# Fitting a nanobody to the small subunit of exodeoxyribonuclease VII

Our target was the small subunit of exodeoxyribonuclease VII from Mollicutes, or possibly one domain of it. The site was almost entirely helical, with hydrophobic side chains interspersed among polar and charged ones.

Here is the target sequence: MNNEQKSYDELMQEIQEDTKKISSNDVSLEEAMKIFEESIQKIKVAKEKLTEYKGKITKVLNDGELEEFNK

The starting binder was this nanobody of 123 residues: QVQLQESGGGLVQAGGSLRLSCAASGRTFSAYVMGWFRQAPGKEREFVTAILIIINIANYADSVKGRFTISRDNAKNTAYLQMNSLKPEDTAVYYCAGLADDPSDPGTFKFYWGQGTQVTVSS

Backbone model:
């Protein structure tokens, strides 16, 4: 499954799992750098999905919040 | 040409605190990851902490978790490392690192390294 087919939550979980491996003393500098590089690909896709969600949330909050608040 | 420069290192007694800063020069530097590595005498450079900027998640080496905190200012060009409860084992040269797009090779990434700042923790 490529990154574009994954949900925001799946991408976030993978980024956290992959970068968590760096916390151990067994990871070399070269491997740590590679993990971060691979995580950037997921971060870019996650950013696109977050931008889409943010747009939907703002529209819903404006419509629903304003109506409920005024009533 | 992007350059990273650390500051704030020095000598501190065990139990003390230091705050390291890492400033990026260069108008277009926009990192995806910024962080800190360290190298003690006779050892390999090891990971300390990094922050994944767009998603604002920080990771810490187990040896510093709960004692060190990475942060950034809103300008996105400076990272900080707050080091509390310092131990002699934290003695090392601390290197700032950034991971960003490589402007000379679109679609690829480049690691940028600072020159290092010495932190010495005495007993």

Every structure and every change in binding was computed, and none was checked by measurement. Residues are numbered sequentially along each chain, not by an antibody scheme. A script chose the mutations, always in the binder, and applied each trial to the running best.

## 1. Y32->L

The Y32->L variant's predicted affinity for the target decreased. In CDR1, the first binding loop, an aromatic ring and its hydroxyl gave way to an aliphatic side chain. Neither design could be placed reliably on the target, so no contacts explained the loss.

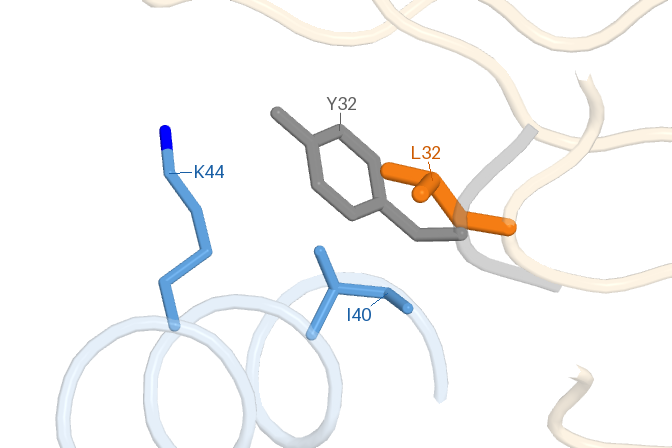
Y32->L, with the old side chain gray, the new one orange, and target residues I40 and K44 blue. Throughout, dashed lines are the polar contacts of just the one model drawn; a bond that most other predictions lack is treated as absent in the text.

## 2. Y32->S

Given Y32->S, the variant was expected to roughly equal the running best in binding. The complex remained uncertain, but since little serine was tolerated where leucine was not, size alone seemed a poor explanation. Tyrosine stayed.

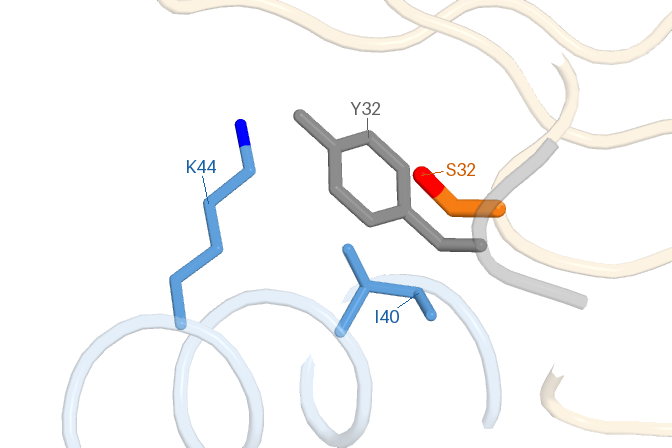
Y32->S with target residues I40 and K44.

## 3. Y32->V/L52->H/I55->Y

Computationally, the binder carrying Y32->V/L52->H/I55->Y bound less well than the running best. CDR1 lost a ring, while CDR2 traded aliphatic side chains for more polar rings. There was still no dependable structure, and no single mutation could be blamed.

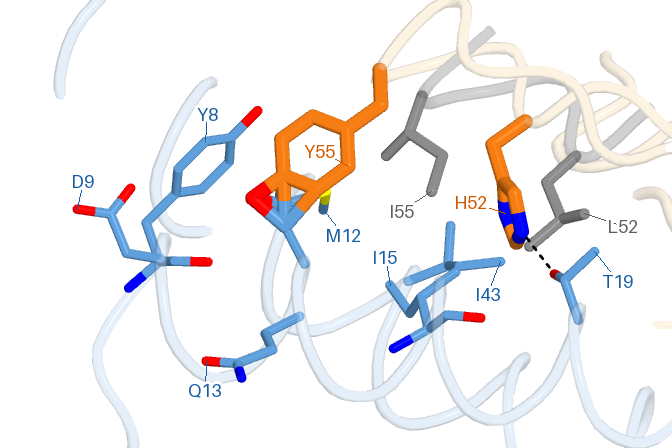
L52->H/I55->Y with target residues including M12, I15, T19 and I43.

## 4. I54->E

The I54->E variant's predicted affinity increased, and it became the running best. We now had a credible complex, in which E54 of CDR2 lay against target K47 and formed a salt bridge with it. A charged neighbor plausibly suited glutamate better than a bulky hydrophobic group, although this trial could not separate gaining the charge from losing the isoleucine.

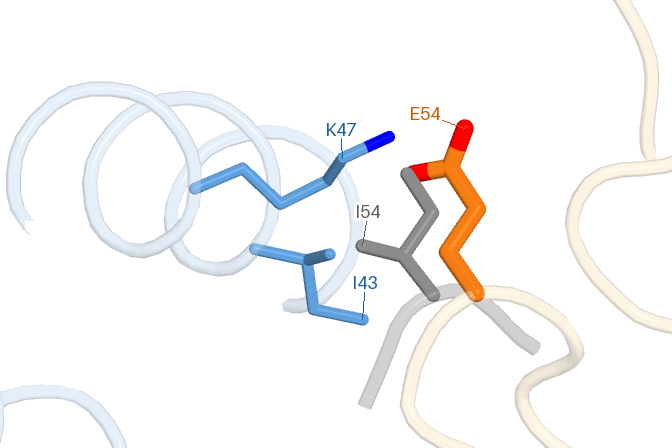
I54->E with target residues I43 and K47.

## 5. L99->Y

With L99->Y, the variant was expected to fall short of the running best in binding. L99, in CDR3, had rested against target F36 and E37, and with tyrosine the binder no longer had a clear placement. The larger, more rigid side chain may have fitted that spot poorly.

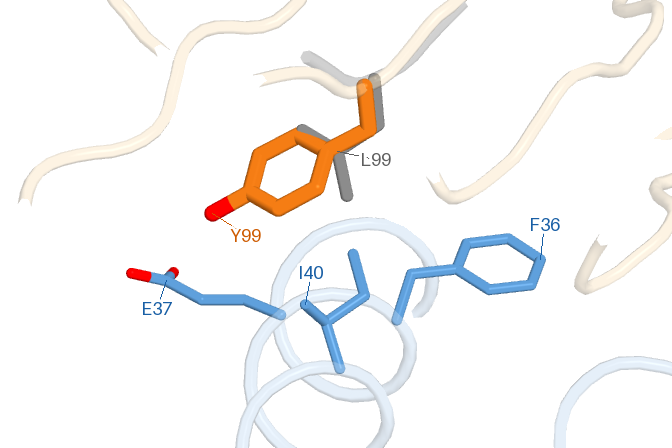
L99->Y with target residues F36, E37 and I40.

## 6. L99->K

In the calculations, the binder carrying L99->K bound far worse than the running best. You might imagine lysine pairing with target E37, but no reliable complex emerged. Leucine had also touched target F36, and burying a charge beside that ring was probably costly.

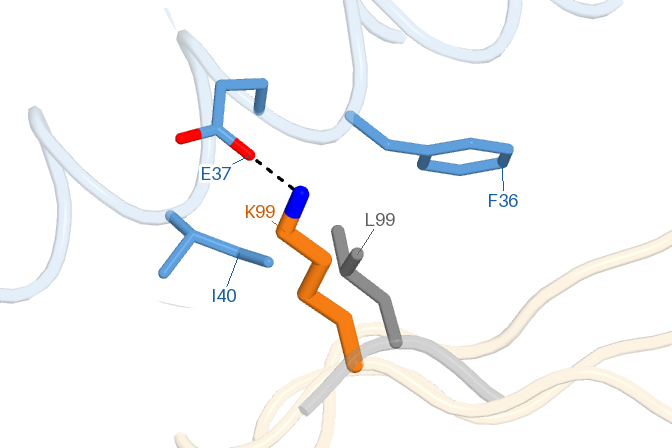
L99->K with target residues F36, E37 and I40.

## 7. Y32->V

The Y32->V variant's modelled affinity decreased. In the running best, Y32 leaned on target I40 and K44, whereas valine left the binding arrangement unresolved. A flat ring can cover both an isoleucine and a lysine's hydrocarbon stem, but serine's earlier tolerance, in another background, cautioned against calling the ring essential.

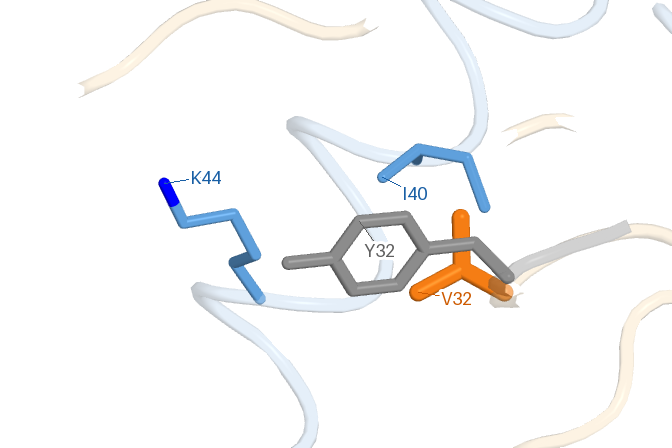
Y32->V with target residues I40 and K44.

## 8. F109->L

Given F109->L, the variant was expected to surpass the running best in binding, and it was carried forward. At this CDR3 position, phenylalanine had touched target E37, I40 and Q41. Leucine kept E37 and I40 and let go of Q41. Less contact thus accompanied a better prediction, perhaps because the smaller side chain settled more easily against the helix.

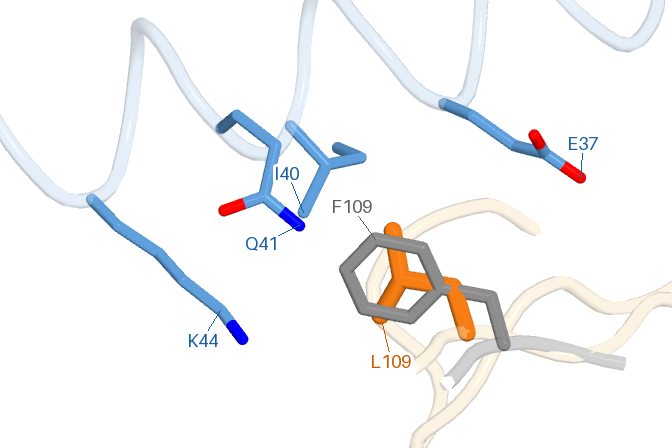
F109->L with target residues E37, I40, Q41 and K44.

## 9. L52->I

Computationally, the binder carrying L52->I bound comparably to the running best. L52, in CDR2, had nestled against target F36 and I43, while isoleucine only grazed those residues, along with I15, T19 and I40. Broader, lighter contact may have compensated for looser packing. Leucine was retained.

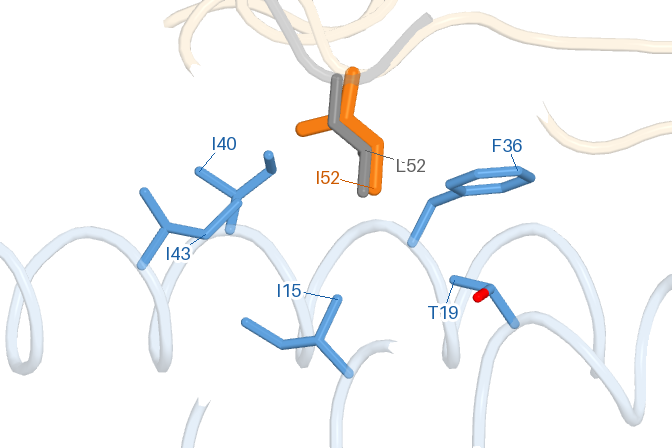
L52->I with target residues I15, T19, F36, I40 and I43.

## 10. N59->H/L99->K/L109->W

The predicted affinity of the N59->H/L99->K/L109->W variant fell sharply. N59, in CDR2, had hydrogen-bonded to target T19, while L99 and L109 together covered target F36, E37 and I40. The variant yielded no trustworthy complex. L99->K had been very damaging alone and might have sufficed here, so the other mutations could not be judged.

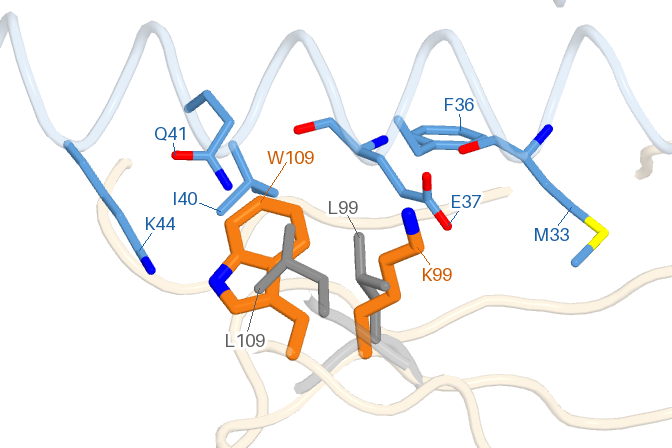
L99->K/L109->W laid onto the earlier design's pose, with target residues including F36, E37 and I40.

## 11. L99->Y

Given L99->Y, now alongside L109, the variant was expected to fall far short of the running best in binding. This time we could inspect a structure. Tyrosine kept target F36 and E37 and reached I40, and binder I55 and I57 picked up target I15 and Q16, respectively.

However, binder F111 lost its packing against target F36 and E37, and binder F47 lost target S23. The larger ring apparently made room for itself at the expense of other parts of the interface.

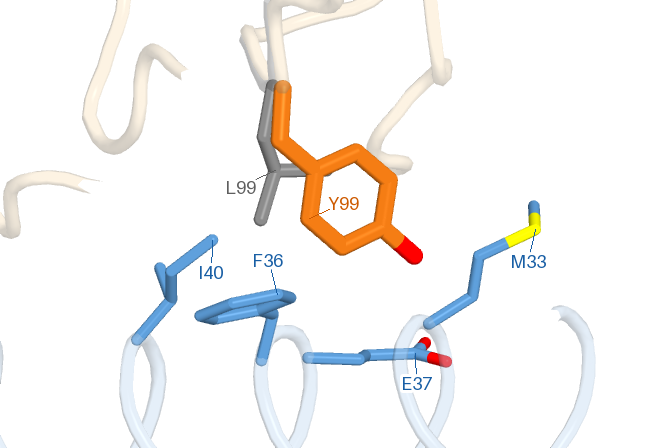
L99->Y with target residues M33, F36, E37 and I40.

## 12. I57->L/G107->S/F111->W

As modelled, the binder carrying I57->L/G107->S/F111->W bound more favorably than the running best and replaced it. In CDR3, F111 had lain against target M33, F36 and E37. Tryptophan preserved the packing with M33 and F36 and hydrogen-bonded to E37, something its ring NH allows and a phenyl ring cannot do.

In CDR2, L57 reached target Q16, where I57 had made no consistent contact, and position 107 had no stable partner before or after. Elsewhere, binder L52 gained target T19 and binder F47 lost target S23. The mutations came together, so the credit belonged to the set.

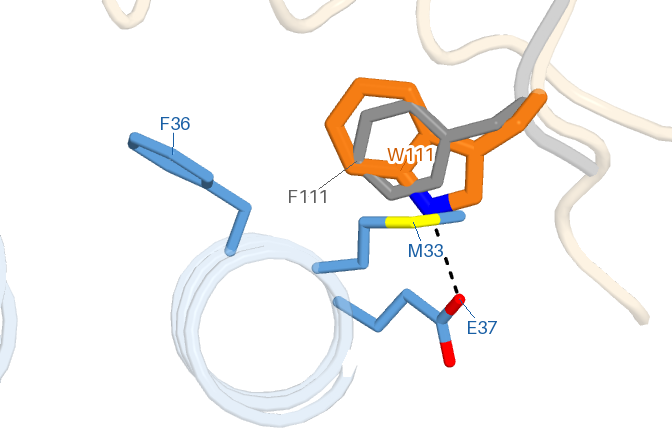
F111->W with target residues M33, F36 and E37.

## 13. A31->P/L52->I/E54->A

The A31->P/L52->I/E54->A variant's predicted affinity was about maintained, and the running best stood. Position 31, in CDR1, made no lasting contact either way. I52 held target F36 but gave up packing with T19 and I43, A54 lost the salt bridge to target K47, and binder I55 lost target M12. The contacts did not explain why these losses cost so little.

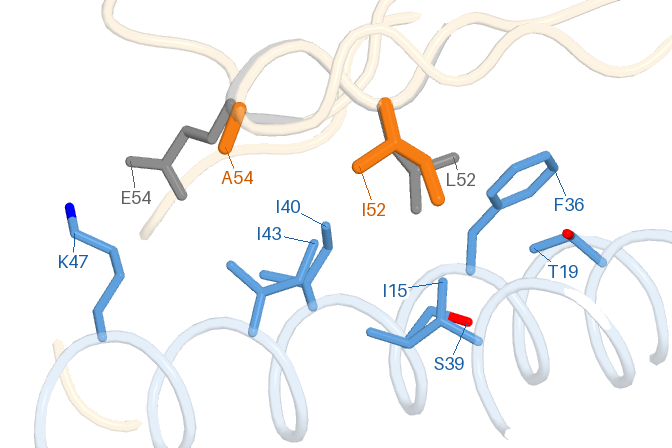
L52->I/E54->A with target residues including T19, F36, I43 and K47.

## 14. I55->G

With I55->G, the variant was expected to bind far more weakly than the running best. This CDR2 isoleucine had sat against target M12 and I43. Glycine held neither, and new packing between binder E54 and target I43 did not compensate. The likely cost was lost hydrophobic burial, perhaps compounded by a floppier loop.

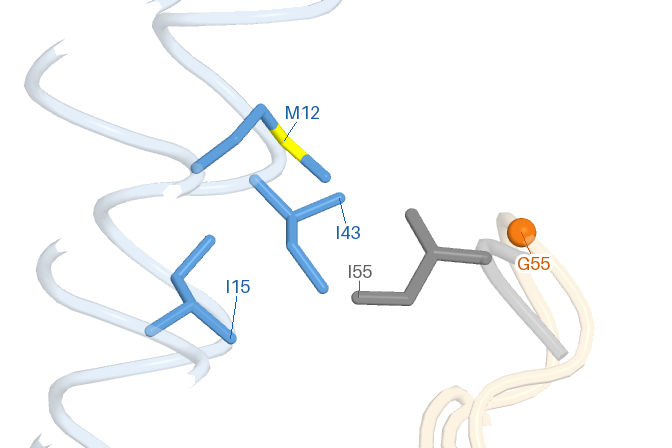
I55->G with target residues M12, I15 and I43.

## 15. W111->V

Computationally, the binder carrying W111->V bound much less favorably than the running best. Tryptophan had covered target M33 and F36 and bonded to E37, and without it the binder's position became uncertain. Valine was presumably too short to span that surface, and its side chain offered no hydrogen bond.

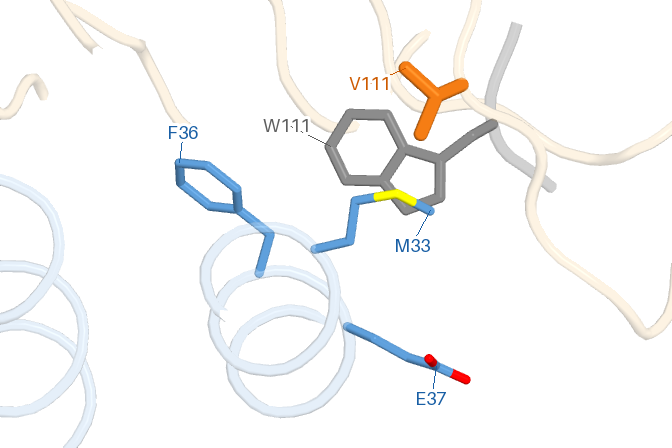
W111->V with target residues M33, F36 and E37.

## 16. E54->A

The E54->A variant's computed affinity was essentially unchanged, and glutamate stayed. Alanine merely brushed target I43 and K47, so the salt bridge appeared dispensable here. Think back to I54->E: that gain may have owed more to removing isoleucine than to adding charge, although the surrounding design had changed since.

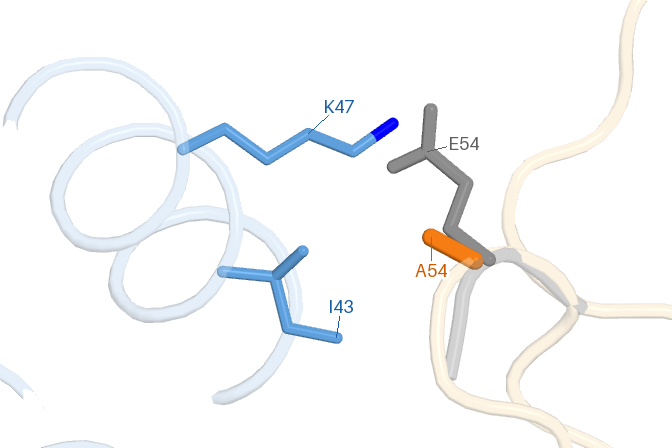
E54->A with target residues I43 and K47.

## 17. V33->W/N59->S/L109->I

Given V33->W/N59->S/L109->I, the variant was expected to fall well below the running best in binding. V33, in CDR1, had fitted against target F36 and I40. Tryptophan kept F36, traded I40 for T19 and hydrogen-bonded to target S39. Binder S59 bonded to target S23 and the backbone of T19, while I109 kept leucine's partners.

Meanwhile, binder L52 lost target T19 and F36, and the E54 salt bridge broke. The bulky tryptophan may have displaced CDR2, though no variant tested it alone.

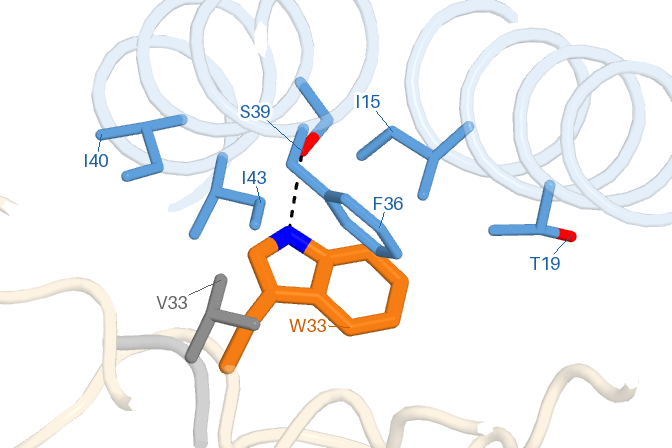
V33->W with target residues including T19, F36, S39 and I40.

## What the predictions favored

The overall best came from trial 12 and carried I54->E/I57->L/G107->S/F109->L/F111->W. It was predicted to bind far better than the start, with a confidently modelled interface.

Its sequence was: QVQLQESGGGLVQAGGSLRLSCAASGRTFSAYVMGWFRQAPGKEREFVTAILIEINLANYADSVKGRFTISRDNAKNTAYLQMNSLKPEDTAVYYCAGLADDPSDPSTLKWYWGQGTQVTVSS

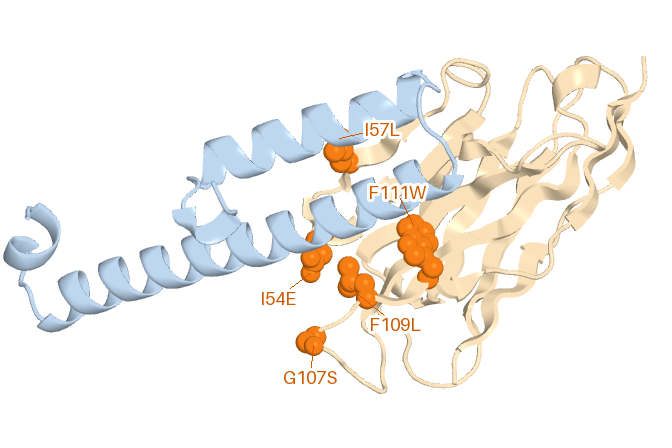
The whole final complex, with the target pale blue, the binder pale orange and the side chains that differ from the start as orange spheres.

So what did this target want? The predictions favored a closely fitted hydrophobic cover over target M33, F36, I40 and I43, supplied largely by binder Y32, V33, L52, I55, L99, L109 and W111. The binder's framework extended that cover, with F37, R45 and W113 on target L29 and F47 on target I22 and F36. Polar contacts accompanied it, including binder N59 to target T19 and a salt bridge from binder D101 to target K44, though neither was tested alone.

The clearest preferences were for leucine at 99, a large aromatic at 111 and a substantial hydrophobic side chain at 55. Leucine was favored over phenylalanine at 109, while 52 accepted leucine or isoleucine and 54 accepted glutamate or alanine.

The predictions argued against lysine or tyrosine at 99, leucine or valine at 32, isoleucine at 54, cutting back 55 or 111 and, more tentatively, bulk at 33. They favored side chains that fitted alongside their neighbors over larger ones that added contacts while disturbing the packing around target F36.